Scientist: A phenylalanine on one of the target's helices lies in the middle of this site, with a threonine and several charged residues around it. The target is the molybdopterin synthase sulfur carrier subunit from Alphaproteobacteria, and the binder is a nanobody.

The target sequence is: MIIKYFSWVKDIVGKSEETISISPDIDTPEKLIDFLITKNEQYKKAFSKRATIKVAQNKIYISKSTKIKNDDEIAFFPPVTGG

The starting nanobody is: EVQLLESGGGEVQPGGSLRLSCAASGFLLSRGYNSWYRQAPGKQREWVSTITTGGGTYYAESVKGRFTISRDNAKNTLYLQMSSLRAEDTAVYYCATYRFTKYDDDTEVPDYWGQGTLVTVKP

Folding the sequences together gives this model.
Amino acid sequence: MIIKYFSWVKDIVGKSEETISISPDIDTPEKLIDFLITKNEQYKKAFSKRATIKVAQNKIYISKSTKIKNDDEIAFFPPVTGG
Amino acid sequence: EVQLLESGGGEVQPGGSLRLSCAASGFLLSRGYNSWYRQAPGKQREWVSTITTGGGTYYAESVKGRFTISRDNAKNTLYLQMSSLRAEDTAVYYCATYRFTKYDDDTEVPDYWGQGTLVTVKP
């Protein structure tokens, strides 16, 4: 799985992209976020208010309950800023 | 009251094996994600391994193929089987658990940590 981070999510995580192998038990963005926050404090900080972060699967906006696969590209980014 | 208690640390020769245990009380490990971390002298704490609620296992690249995380739900205990130990594996090892709530986006994710157990791999 390729994971991309944008804007302040990228800045807090400290990288723009990474590749991880996931098993079928991580089959939603919610579960993926749960795993990422176990890695270190930067991930925990970036996803501390997860409702504010949007997710795309292969460049298509999805919900955090949408099924994902190990061969997907997943992007995490903030909402469009209006002010 | 939530408690995590590590055991099984000690001194070992290079190439040796140890099994670390983390006994939990006050909550069920199977309802959270459970992780091992280690901290060598003068270094930052680093992630070693995670087991998910679904039983999926994940490892840092430095330990893949040598360490195995597992969980015994009947005993409410997390394990780290370490083999092919090297001098660079010398560290204090900590277990931690993460309890996720689905109903409150503003609540911090509670994490609970053990006191640590020392693993020393002799030169």

How do they meet?

Colleague: All the structures here are predictions, and every change in binding is computed from them rather than measured. Numbering runs sequentially along each chain, without an antibody scheme.

That phenylalanine is target Phe35, and binder Tyr33, Trp47, Thr50 and Tyr58 gather around it. One helical turn along, target Thr38 meets binder Tyr33, Tyr37, Thr50 and Tyr98. The best design so far serves as the reference for each mutant.

Scientist: What happens with the binder mutations R31K in CDR1 and D111E in CDR3?

Colleague: They are predicted to improve binding, and both enter the reference. Binder position 31 has no lasting target contact with either side chain. Glu111 keeps the aspartate's salt bridge to target Lys44 and now also rests against that lysine, though it remains near the like charge of target Glu41. Its extra methylene may give a better reach, but neither mutation is tested alone.

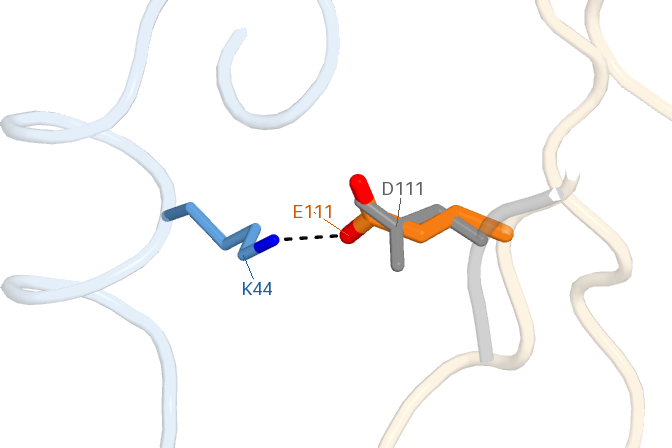
D111E beside target Lys44, with the old side chain in gray, the new one in orange and the target in blue. In every panel, a dashed line is a polar contact in that particular model; some don't hold up in repeat predictions, and the text doesn't count them.

Scientist: How about F100T and Y103Q, both in CDR3?

Colleague: The modelled interface deteriorates sharply, so the reference stands. Binder Phe100 lies against target Asp34 and Ile37, whereas binder Tyr103 has no regular partner. The mutant cannot be placed reliably on the target, leaving its contacts unknown. A small threonine plausibly fails to cover the helix surface as the ring does.

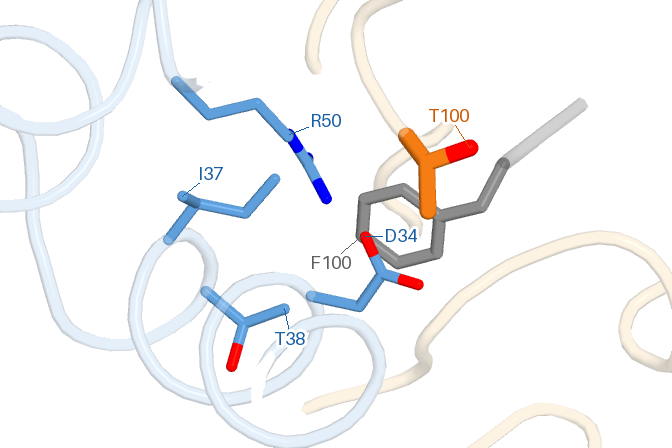
F100T with target Asp34, Ile37, Thr38 and Arg50.

Scientist: And Y33V in CDR1, together with F100N?

Colleague: That pair is predicted to be very harmful. Binder Tyr33 hydrogen-bonds to the backbone of target Lys31 and spreads its ring over Asp34, Phe35 and Thr38. No dependable binding arrangement emerges for the mutant. Valine is short and asparagine is polar, so losing both aromatic surfaces is a likely cause.

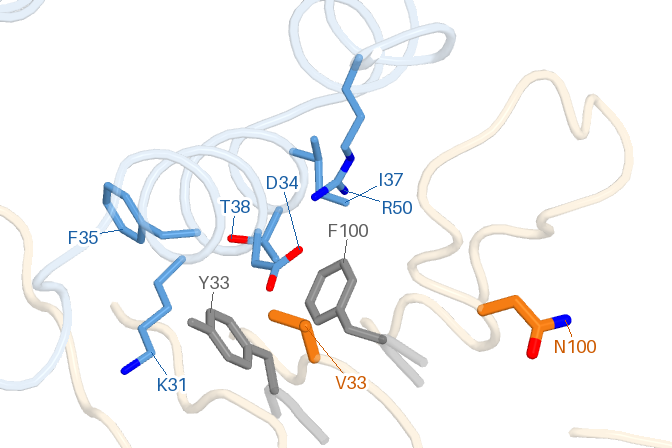
Y33V and F100N with target Lys31, Asp34, Phe35, Ile37, Thr38 and Arg50.

Scientist: What do T52Y in CDR2 and D105T in CDR3 do?

Colleague: They are predicted to impair binding severely. In the reference, binder Thr52 hydrogen-bonds to target Asp25, and binder Asp105 touches target Ala51. The mutant's placement is uncertain. Tyrosine also has a hydroxyl, but may hold it too far out to make the same bond; D105T could contribute too.

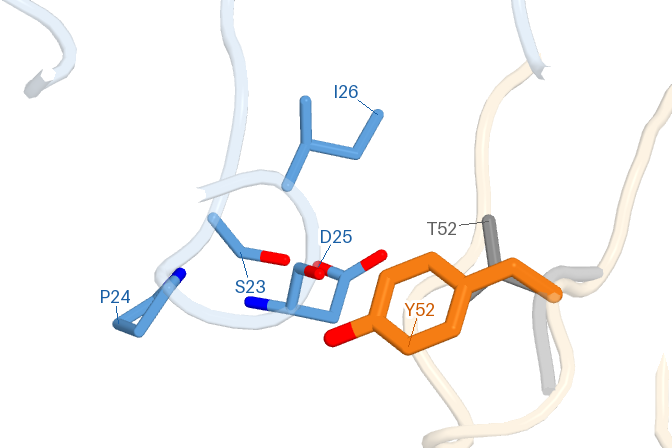
T52Y laid onto the reference pose, near target Ser23, Pro24, Asp25 and Ile26.

Scientist: Suppose the mutations are Y33F and, in CDR3, D104E.

Colleague: The modelled interface deteriorates, and neither is kept. Binder Phe33 still covers target Asp34, Phe35 and Thr38, but lacks the hydroxyl that bonds to the Lys31 backbone. A new hydrogen bond from the binder's Gly56 backbone to target Asp25 apparently does not compensate. Position 104 has no settled contact before or after, which points toward the missing hydroxyl.

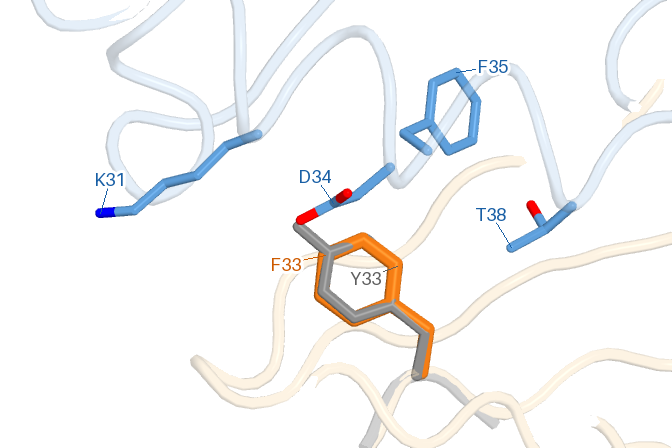
Y33F with target Lys31, Asp34, Phe35 and Thr38.

Scientist: What if F100N is paired with D104A?

Colleague: This is predicted to be strongly harmful, and it yields no trustworthy pose. Since binder Asp104 does not consistently touch the target, the likelier cause is the loss of the Phe100 ring from target Asp34 and Ile37. A polar amide is generally a poor partner for isoleucine.

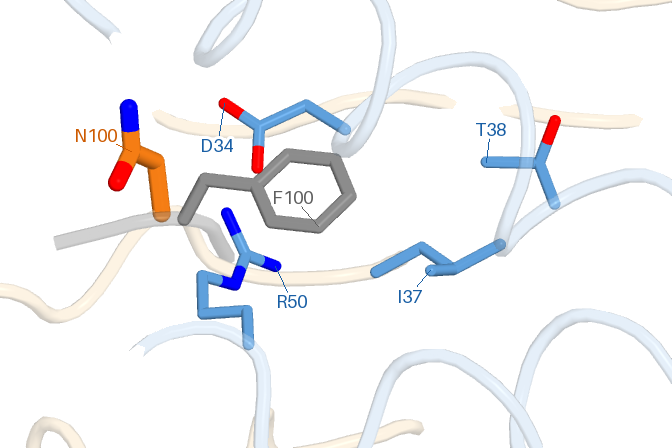
F100N with target Asp34, Ile37, Thr38 and Arg50.

Scientist: How does T52M with F100R fare?

Colleague: It is predicted to impair binding greatly. Methionine has no hydroxyl to offer target Asp25, and arginine replaces the ring beside target Ile37 with a flexible, charged chain. Either could be responsible, but the modelled complex is too uncertain to show what the new residues do.

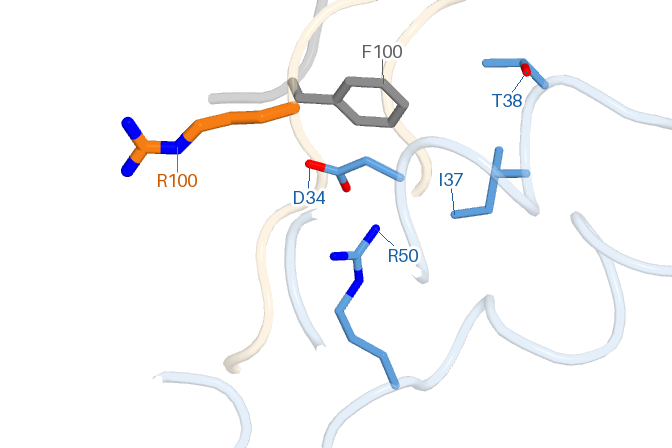
F100R laid onto the reference pose, near target Asp34, Ile37, Thr38 and Arg50.

Scientist: And Y58L in CDR2, with D105E?

Colleague: The modelled interface deteriorates badly. In the reference, binder Tyr58 sits against target Ile22, Asp25, Ile26 and Phe35 and hydrogen-bonds to Ser23 and Asp25, spanning loop and helix. Leucine's side chain cannot make those bonds, and a longer residue at 105 may fit poorly beside target Ala51. Without a reliable mutant pose, both ideas remain inferences.

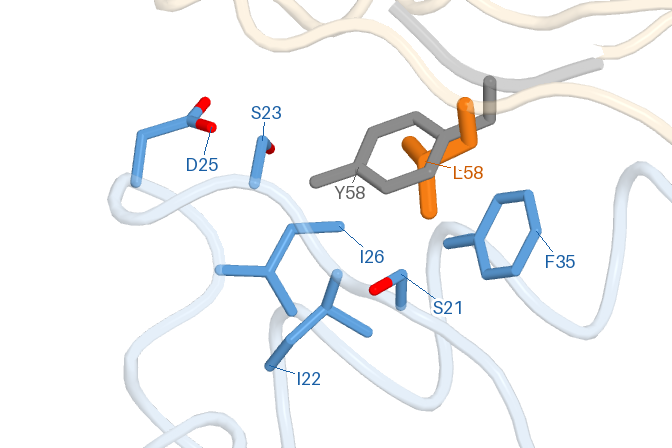
Y58L with target Ser21, Ile22, Ser23, Asp25, Ile26 and Phe35.

Scientist: What comes of L28A in CDR1 and P110Y in CDR3?

Colleague: They are predicted to improve binding greatly, and both join the reference. Neither position holds a steady target contact, before or after. The gains appear elsewhere in CDR3: binder Asp106 hydrogen-bonds to the backbone of target Arg50 and leans on Ala51, while binder Thr107 hydrogen-bonds to target Glu30. Proline restricts the backbone, so removing it may let the loop settle against the target, though L28A could share the credit.

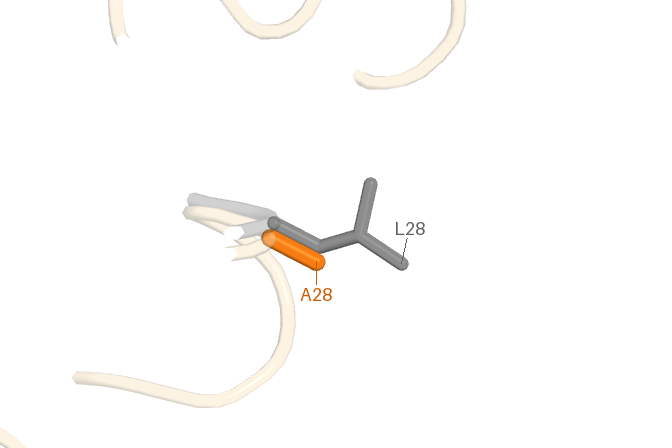
L28A, with no target residue close enough to be drawn.

Scientist: What about G56S in CDR2 with D105S?

Colleague: Against the new reference, that is predicted to be very harmful. Binder Gly56 only grazes target Ser23 and Asp25, and serine adds a hydrogen bond to Asp25. However, binder Tyr58 loses its packing against target Ile22 and Asp25, and binder Ser105 scarcely reaches target Ala51, where the aspartate rests. Those losses seem to outweigh the added bond.

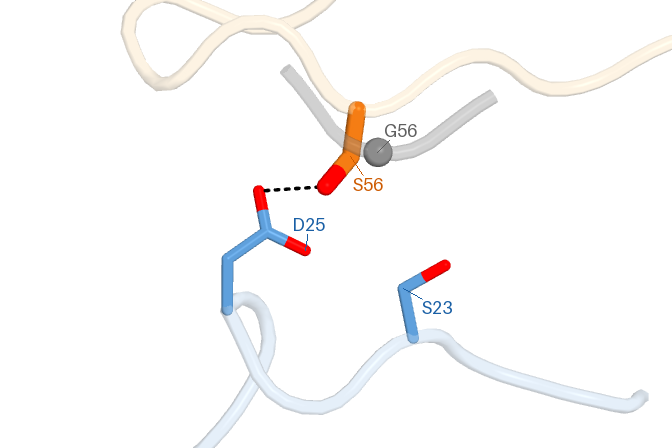
G56S with target Ser23 and Asp25.

Scientist: How do Y98I and F100R behave together in CDR3?

Colleague: The modelled interface deteriorates markedly. Binder Ile98 keeps the tyrosine's contact with target Thr38 and adds Ile37. Binder Phe100 touches only target Asp34 in this reference, whereas arginine forms salt bridges with Glu30 and Asp34 but comes near the positive Arg50.

Elsewhere, binder Thr50 and Tyr58 lose packing against target Thr38 and Asp25, respectively, and binder Asp106 loses its bond to the target's Arg50 backbone. The salt bridges may come at the price of charge repulsion and a poorer overall fit.

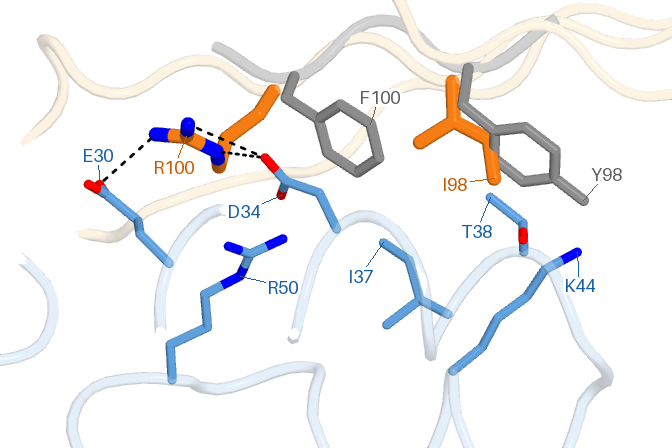
F100R and Y98I with target Glu30, Asp34, Ile37, Thr38, Lys44 and Arg50.

Scientist: And Y33S with Y98T?

Colleague: These are predicted to impair binding severely, with no convincing placement on the target. Both binder tyrosines lie against target Thr38, and Tyr33 also reaches the target's Lys31 backbone. Serine and threonine retain hydroxyls, but are probably too short to replace either the packing or that bond.

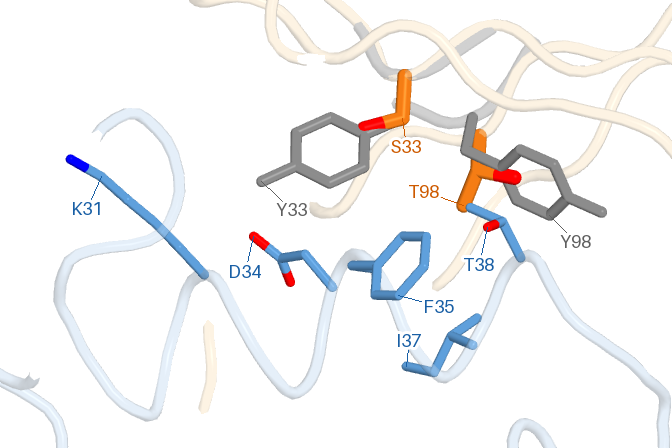
Y33S and Y98T laid onto the reference pose, near target Lys31, Asp34, Phe35, Ile37 and Thr38.

Scientist: What is the effect of Y58H and Y110I?

Colleague: The pair is predicted to be harmless, with no clear gain, so the reference stays. Binder His58 retains hydrogen bonding to target Ser23 and packing against Phe35, while giving up Ile22, Asp25 and Ile26. A polar ring may preserve what matters most here. Binder Ile110, like the tyrosine, has no stable target contact, which suggests that the earlier gain does not require tyrosine specifically.

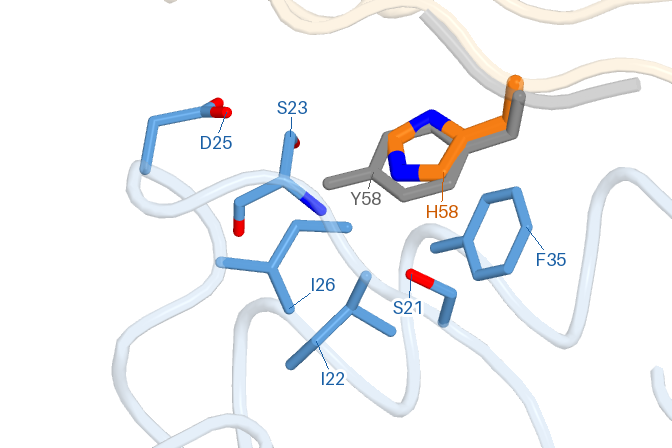
Y58H with target Ser21, Ile22, Ser23, Asp25, Ile26 and Phe35.

Scientist: What happens when Y33K accompanies Y58L?

Colleague: The modelled interface deteriorates drastically, and the nanobody's position becomes uncertain. Both original rings touch target Phe35, and both tyrosines hydrogen-bond to the target backbone. A flexible lysine and a branched leucine presumably cannot reproduce that combination of flat surface and well-placed polar group.

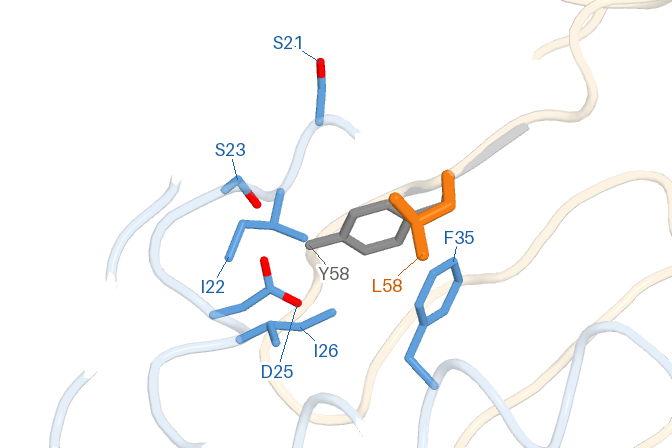
Y58L laid onto the reference pose, near target Ile22, Ser23, Asp25, Ile26 and Phe35.

Scientist: How about T52W with T107H in CDR3?

Colleague: That mutant is predicted to be highly harmful to binding. Each binder threonine hydrogen-bonds to a target acidic residue, Thr52 to Asp25 and Thr107 to Glu30, and Thr107 also touches target Arg50. Bulky rings may not fit where these small hydroxyl side chains do, though there is no credible mutant pose to confirm it.

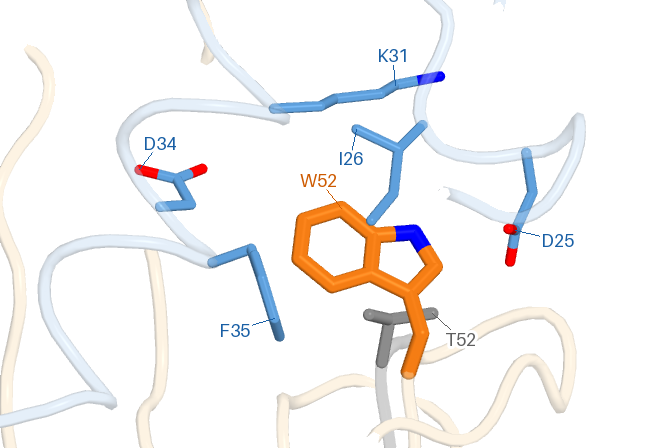
T52W with target Asp25, Ile26, Lys31, Asp34 and Phe35.

Scientist: And G56I with D105S?

Colleague: They are predicted to impair binding heavily, leaving the arrangement unresolved. Isoleucine adds a branched side chain where glycine just brushes target Ser23 and Asp25, and it allows the backbone less freedom. This mutant shares D105S with the G56S mutant, however, so a weakened contact with target Ala51 could contribute to both results.

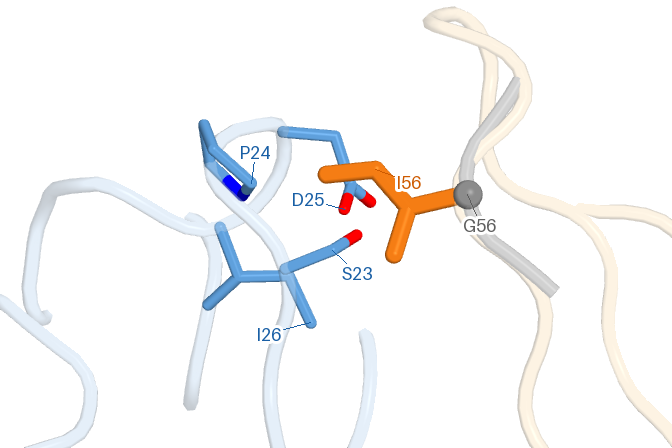
G56I laid onto the reference pose, near target Ser23, Pro24, Asp25 and Ile26.

Scientist: What do G56Y and, in CDR3, D106Y give?

Colleague: They are predicted to be harmful and are not carried forward. Binder Tyr56 lies along target Ser23, Pro24 and Asp25, so a large residue can be accommodated there. But binder Tyr106 loses the aspartate's packing against target Lys49 and Ala51 and its bonds to the Arg50 and Ala51 backbone.

Binder Tyr33 also loses its bond to target Lys31, and binder Tyr58 loses a bond to target Ser23 and its packing against Asp25. Either mutation might shift the nanobody enough to cause that.

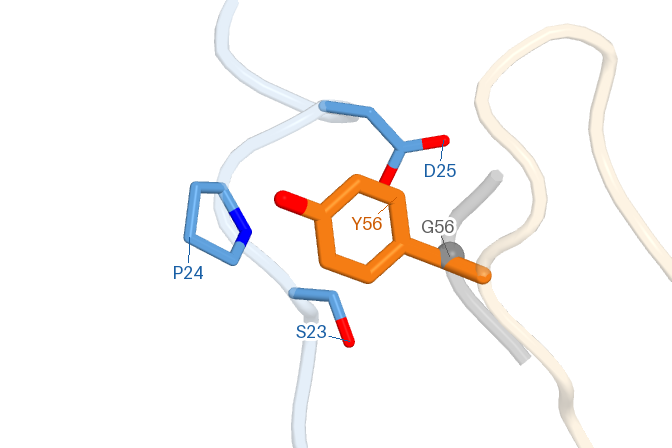
G56Y with target Ser23, Pro24 and Asp25.

Scientist: Which design comes out best overall?

Colleague: The one carrying L28A, R31K, P110Y and D111E. It is predicted to bind far better than the starting nanobody, and its interface is modelled with confidence.

Its sequence is: EVQLLESGGGEVQPGGSLRLSCAASGFALSKGYNSWYRQAPGKQREWVSTITTGGGTYYAESVKGRFTISRDNAKNTLYLQMSSLRAEDTAVYYCATYRFTKYDDDTEVYEYWGQGTLVTVKP

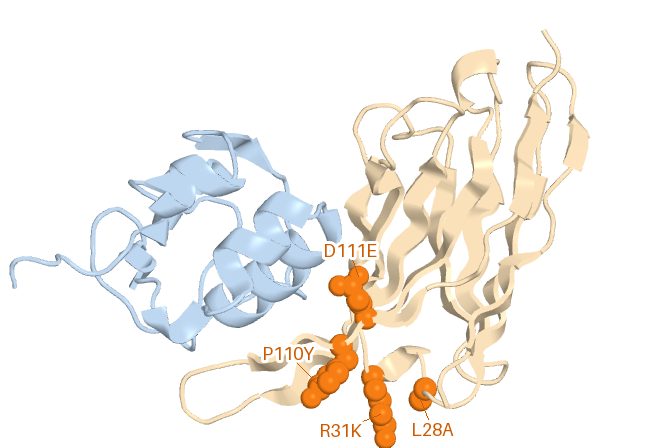
The whole final complex, with the target pale blue, the binder pale orange and the side chains that differ from the start as orange spheres.

Scientist: So what does this target want from a binder?

Colleague: The predictions favor aromatic cover over the target helix from Asp34 to Thr38. That means tyrosine with its hydroxyl at binder position 33, Tyr98 and Phe100, supported by the unvaried Tyr37, Trp47 and Thr50. Facing the target's Ser23 and Asp25, they favor a hydrogen-bonding ring at 58, either tyrosine or histidine, with a compact threonine at 52 and glycine at 56.

In CDR3, they favor binder Asp105 and Asp106 beside target Ala51, binder Thr107 at target Glu30, binder Glu111 at target Lys44, and probably something other than proline at 110. They disfavor trading the central rings for small, aliphatic or charged residues, enlarging position 52, and adding polar contacts at the expense of existing packing. Because the mutations come in pairs, each preference at a single position remains an inference.